The target is a DUF2093 domain-containing protein from Hyphomicrobiaceae, possibly one domain of the full protein.

Target sequence: MSTADTLLGLKTEARVKYLDSDFQVMAPGDFVRCAVTAKPIAISDLKYWSVDLQEPYLNAEVSARRYKELQEQK

The starting design is a 71-residue minibinder: SEEEIEELAKIFSSMSPEEVLELAENNRDLEALQLIVYGFLKAKGIKGFRFNFESMDREELISVFKAFAES

Predicted starting complex, target first:
């Protein structure tokens, strides 16, 4: 963890497995990165994810944007 | 319950998002709102995306509805 990460309050990126009704922390950490925005999401704030893609999302708007992107690829 | 969500999804499939939003906004029960939002997403055919509705307040639940109503 770099000094810049420490000053920003970022410690260790967790590895998370995303499931239908919950998620499992596979390697301990403080945050995951939103798959769309690259912004960190504290594990306690993690409320949005895709099981098929194994992706976490920052918020409802980002989740909807990702969903729309996937529909357009069809 | 899953049965309630399926029932709502069938009903919501014939309603506009604005009509469903009106139902959501007229309901003060947080658990009922969770079911309404989930039923709406299911009616829209949203698959593979998950939401921790139990950790959300009313404003956040409405934001999910609005974000996906536009998609």
């Amino acid at each position: 963890m770099s000094t810049a990460d420490t000053l920003l309050g970022l410690k260790t990126e967790a590895r998370v497995k995303y499931l239908d009704s919950d998620f499992q922390v596979m390697a301990p950490g403080d945050f995951v990165r939103c798959a769309v925005t690259a912004k960190p999401i504290a594990i306690s704030d993690l409320k949005y994810w895709s099981v098929d893609l194994q992706e976490p999302y920052l918020n409802a708007e980002v989740s909807a944007r990702r969903y729309k992107e996937l529909q357009e690829q069809k | 319950s899953e049965e309630e969500i399926e029932e709502l999804a069938k009903i919501f499939s014939s309603m506009s998002p604005e009509e469903v939003l009106e139902l959501a906004e007229n309901n003060r029960d947080l658990e009922a709102l969770q079911l309404i939002v989930y039923g709406f997403l299911k009616a829209k055919g949203i698959k593979g995306f998950r939401f921790n509705f139990e950790s959300m307040d009313r404003e956040e639940l409405i934001s999910v509805f609005k974000a996906f109503a536009e998609s």

The target's site combines a strand (Y48 to S50), the loop residues flanking it, nearby D20, and a helix running through A60, S63, A64 and Y67. The binder pairs a strand with the target's and lays its fourth helix against the target's helix. Every structure and effect described here is computed, not measured. Each step mutates the template, meaning the best design so far.

## Step 1: S55->L + E60->R

In the S55->L + E60->R variant, the binder's predicted hold on the target is far weaker. Loop residue L55 rests against target K47, as serine did. On the fourth helix, however, E60 formed a salt bridge with that lysine, and arginine puts a positive charge beside it. Repulsion is the likely cause, though neither mutation is tested alone.

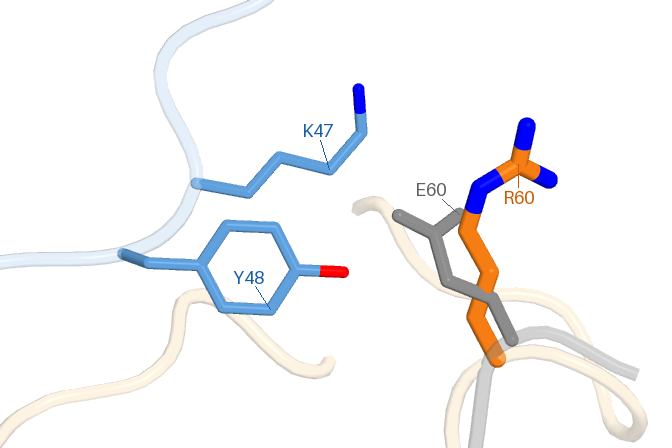
E60->R beside target K47 and Y48, with the old side chain gray, the new one orange and target residues blue. The close-ups each come from a single predicted structure, whose polar contacts are dashed; the text goes by what most predictions agree on, which may be fewer bonds.

## Step 2: V64->F

Basically, V64->F pushes predicted binding sharply downward. Binder V64 sits on the fourth helix against target Y48 and A60, and with phenylalanine the complex has no reliable pose. The space probably fits a compact hydrophobic group but not a ring.

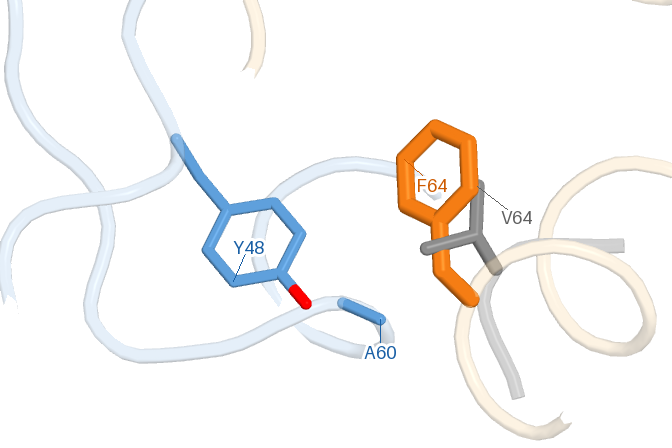
V64->F with target Y48 and A60.

## Step 3: G48->H + F51->I

When G48->H + F51->I is introduced into the template, modelled binding is greatly weakened. The backbone of loop residue G48 hydrogen-bonded to target S50 and V51; histidine trades those bonds for a hydrogen bond and packing with target D52. On the binder's strand, I51 still meets target Y48, but without an aromatic ring. Either change could be responsible.

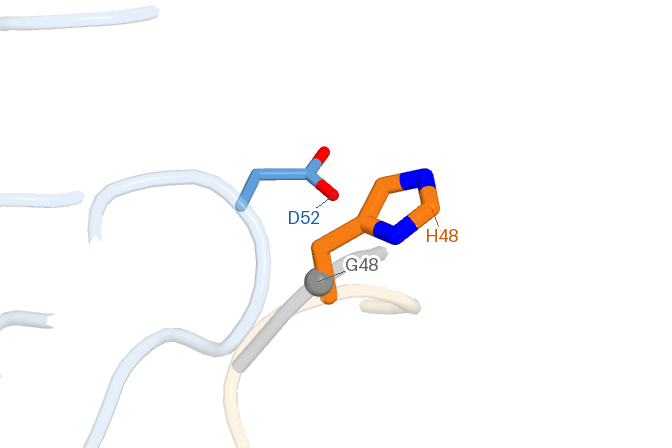
G48->H with target D52.

## Step 4: G45->L + V64->M

Applied to the template, G45->L + V64->M is predicted to strongly disfavor binding. Loop residue G45 only grazed target Y67, while V64 lay against target Y48 and A60. The variant cannot be placed reliably. Crowding at 64 would agree with step 2, but losing the glycine may also matter.

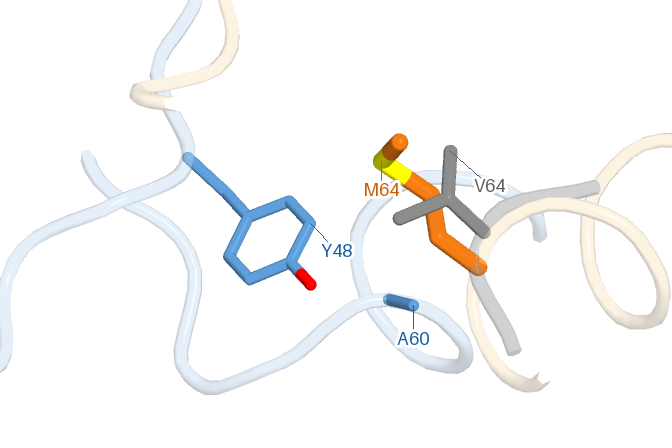
V64->M with target Y48 and A60.

## Step 5: M56->W + E60->M

With M56->W + E60->M, the computed hold on the target is much weaker, and no dependable pose remains. Loop residue M56 lay against target K47 and Y48. Tryptophan may be too bulky there, and methionine at 60 cannot keep the salt bridge to target K47.

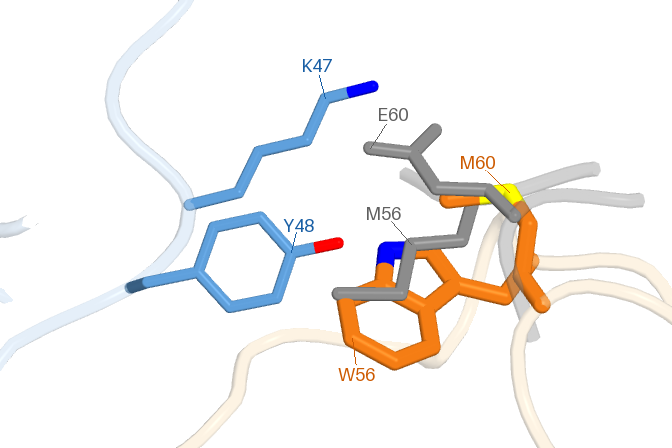
E60->M and M56->W with target K47 and Y48.

## Step 6: F49->V + E60->L

F49->V + E60->L drives predicted binding steeply downward, leaving the pose uncertain. On the binder's strand, F49 nestled among target S50, Y57, S63, R66, Y67 and L70, a pocket valine is probably too small to fill. The salt bridge at 60 goes too, so the two effects cannot be separated.

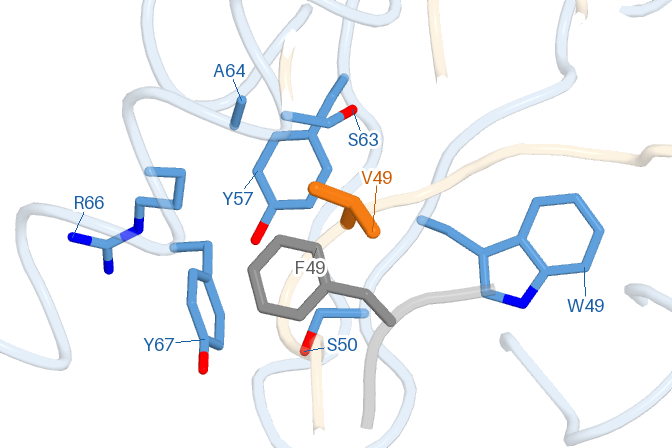
F49->V laid onto the template's pose, with target W49, S50, Y57, S63, A64, R66 and Y67.

## Step 7: F68->Y

When F68->Y enters the template, predicted binding improves. The ring, on the fourth helix, still lies against target S63, A64 and Y67, and the tyrosine now hydrogen-bonds to S63 and to the backbone of S63 and A64. The backbones of binder G45 and K47 also gain hydrogen bonds to target Y67. The hydroxyl apparently finds polar partners at no cost in packing. This variant becomes the template.

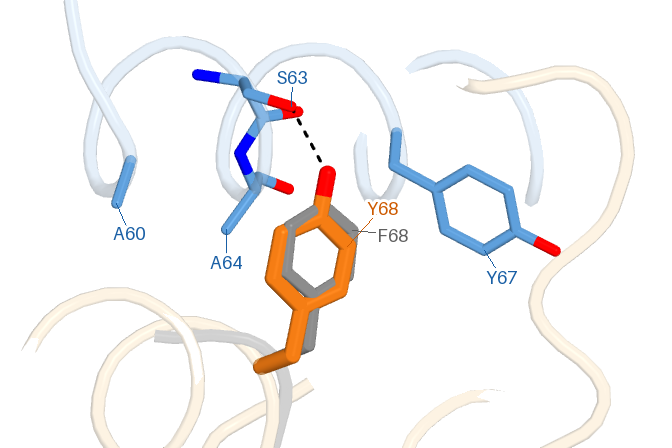
F68->Y with target A60, S63, A64 and Y67.

## Step 8: S55->K + S71->V

Applied to the new template, S55->K + S71->V favors binding in the prediction. Serine 55 now only brushed target K47, whereas lysine packs against it, presumably through its long aliphatic stem. At the binder's C-terminus, S71 had no lasting contact, and valine covers target A64 and Y67. Either could supply the gain, and both are carried forward.

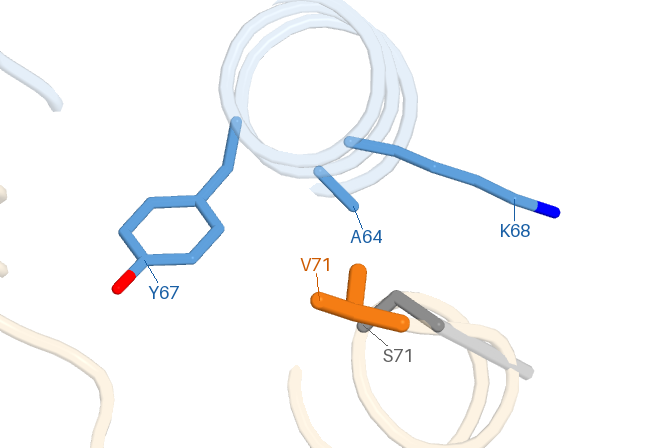
S71->V with target A64, Y67 and K68.

## Step 9: G48->P

In the G48->P variant, the modelled hold is far weaker. Proline touches target Y67, and binder F49 picks up target S63, but the backbone bond from 48 to target V51 disappears, as does that from binder K47 to target Y67. Proline and histidine both lose the V51 pairing, suggesting that it depends on glycine's small size or flexibility.

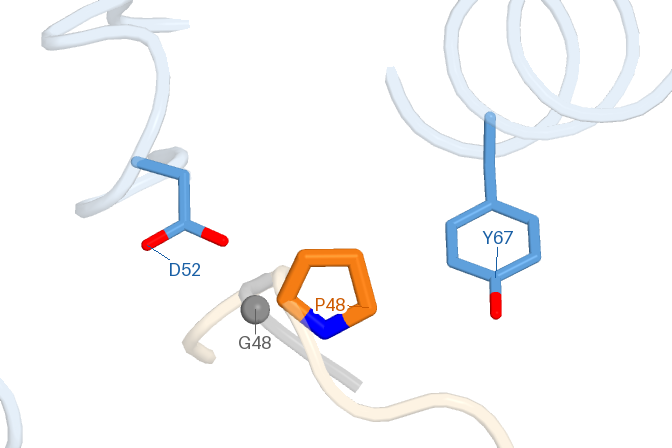
G48->P with target D52 and Y67.

## Step 10: K47->P + Y68->S

Basically, K47->P + Y68->S sends expected binding a long way down, with no trustworthy pose. Proline constrains the binder loop where the backbone of K47 bonded to target Y67. Serine keeps a hydroxyl at 68 but lacks the ring, and probably the reach, that engaged target S63, A64 and Y67. Both may contribute.

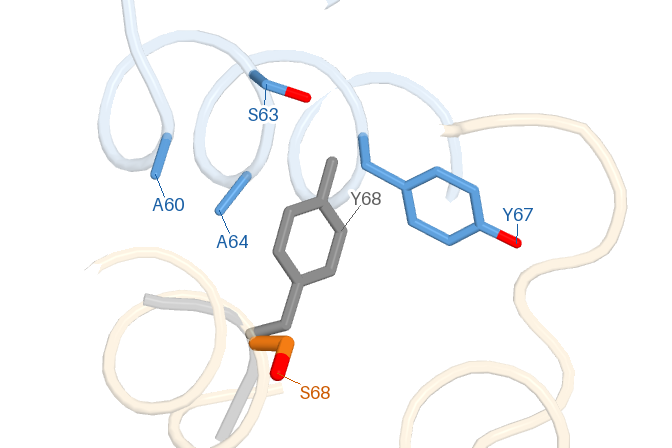
Y68->S laid onto the template's pose, with target A60, S63, A64 and Y67.

## Step 11: N52->A

When N52->A is introduced, predicted binding is left essentially unchanged. Just past the binder's strand, alanine keeps the backbone hydrogen bond to target K47 and the packing against K47 and W49, while binder K55 gains a bond to the backbone of target L46. The asparagine's amide seems dispensable. The template keeps N52.

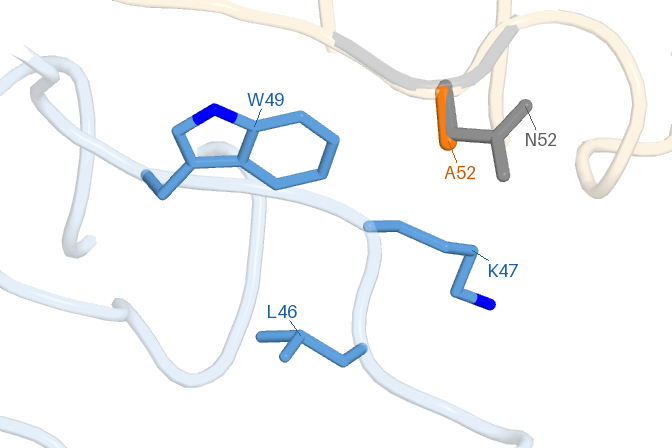
N52->A with target L46, K47 and W49.

## Step 12: E31->K

Applied to the template, E31->K is binding-neutral in the prediction. This position on the binder's third helix has no persistent target contact with either charge, which likely explains the indifference. The mutation is not kept.

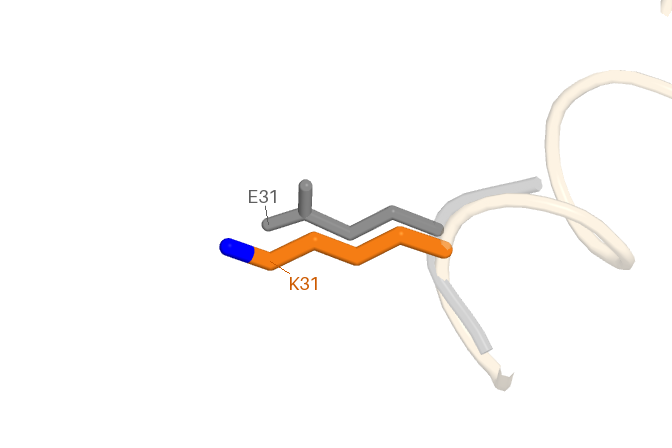
E31->K, with no target residue close enough to be drawn.

## Step 13: F51->H

In the F51->H variant, the predicted hold is much weaker. Histidine still lies against target Y48, but binder Y68 loses its packing on target S63 and its bond to the backbone of A64. With isoleucine also faring poorly in step 3, albeit in a pair, this strand position seems to need a large nonpolar ring.

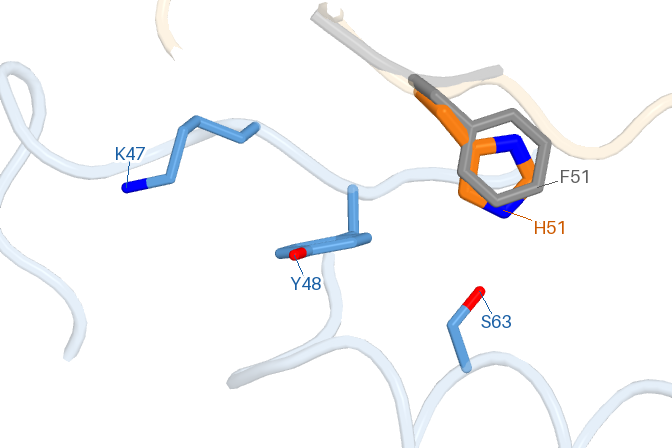
F51->H with target K47, Y48 and S63.

## Step 14: K55->R

K55->R moves computed binding essentially nowhere. Arginine packs against target K47 as lysine did, and adds a hydrogen bond to the backbone of target S44 without evident benefit. Either long basic side chain appears to suit this loop, and lysine stays.

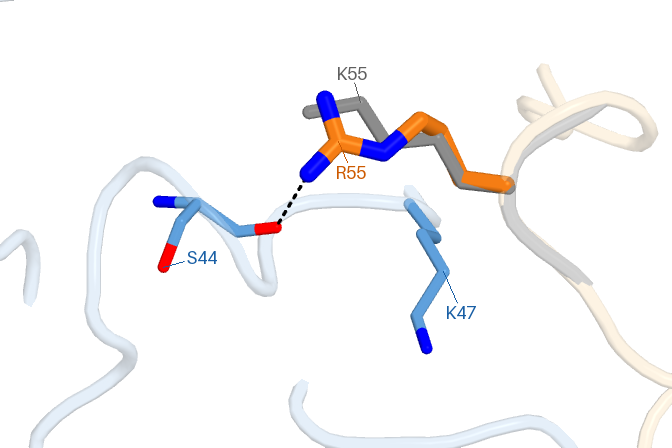
K55->R with target S44 and K47.

## Step 15: I46->F

When I46->F goes into the template, predicted binding is greatly weakened. Both side chains rest on target Y67. Binder K55 gains a bond to the backbone of target S44, while binder K47 loses its bond to target Y67. The ring may be too bulky for this loop, but the contacts do not explain so large a drop.

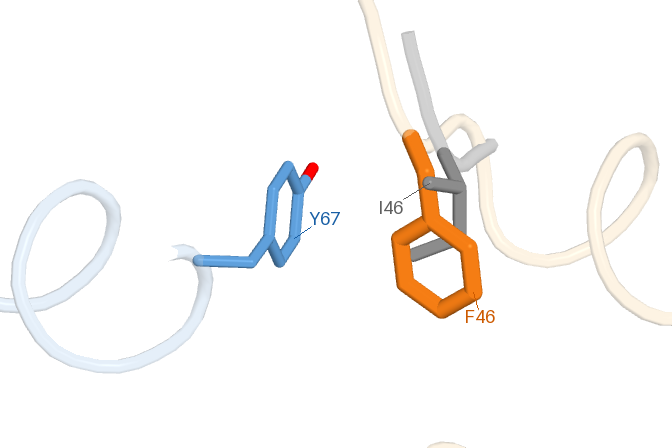
I46->F with target Y67.

## Step 16: N52->M + E60->V

Applied to the template, N52->M + E60->V heavily disfavors modelled binding, and the pose becomes unreliable. N52 lay against target K47 and W49, where methionine may be too long. Valine gives up E60's salt bridge to target K47 and its hydrogen bond to target Y48. Every variant lacking E60 fares badly, although each carries another mutation.

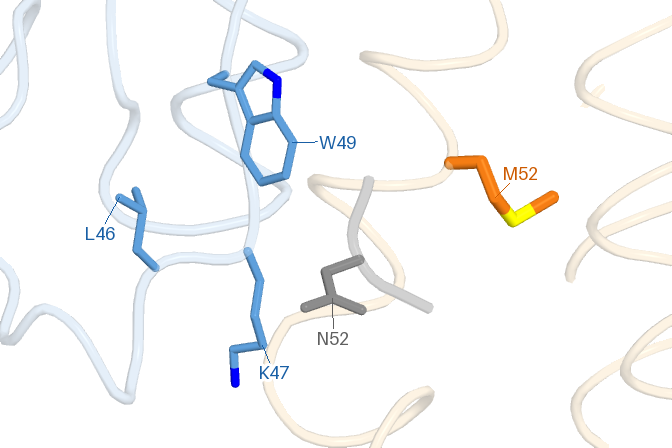
N52->M laid onto the template's pose, with target L46, K47 and W49.

## Step 17: I46->L

In the I46->L variant, the predicted hold is about the same. Leucine only skims target Y67, but binder K44 and K47 now pack against it, and K44 adds a backbone hydrogen bond, perhaps in compensation. The bonds from binder K47 to target Y67 and from binder Y68 to target A64 are lost, so neither loss alone seems to explain the drops in steps 9, 13 and 15. The template keeps I46.

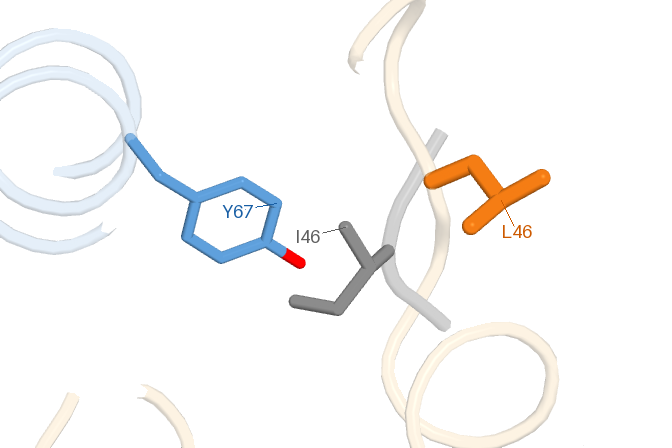
I46->L with target Y67.

## What the target wants

The best design carries S55->K + F68->Y + S71->V. It has a confidently modelled interface and is predicted to bind far better than the start.

Final sequence: SEEEIEELAKIFSSMSPEEVLELAENNRDLEALQLIVYGFLKAKGIKGFRFNFEKMDREELISVFKAYAEV

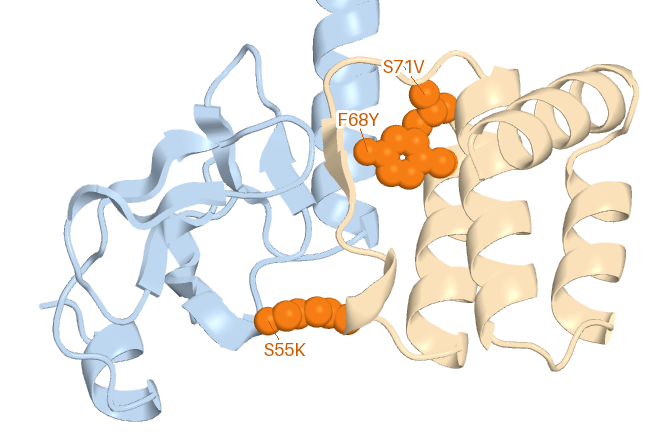
The final complex, with the target pale blue, the binder pale orange and the side chains that differ from the start as orange spheres.

The predictions favor an intact binder strand paired with the target's: glycine at 48, and phenylalanine at 49 in the pocket and at 51 against target Y48. Binder R50, never mutated, adds a salt bridge to target D20. Along the target's helix, they favor a compact valine at binder 64, tyrosine at 68 for both packing and hydrogen bonds, and an aliphatic side chain at 46. Near target K47, they point to glutamate at binder 60 and accept lysine or arginine at 55. Valine at 71 helps in combination with K55, while 52 tolerates alanine and 31 a charge reversal.

The predictions argue against rings at binder 46 or 64, proline at 48 and histidine at 51. On the less certain evidence of paired mutations, they also disfavor removing the acid at 60 or shrinking the aromatic side chains at 49 and 68.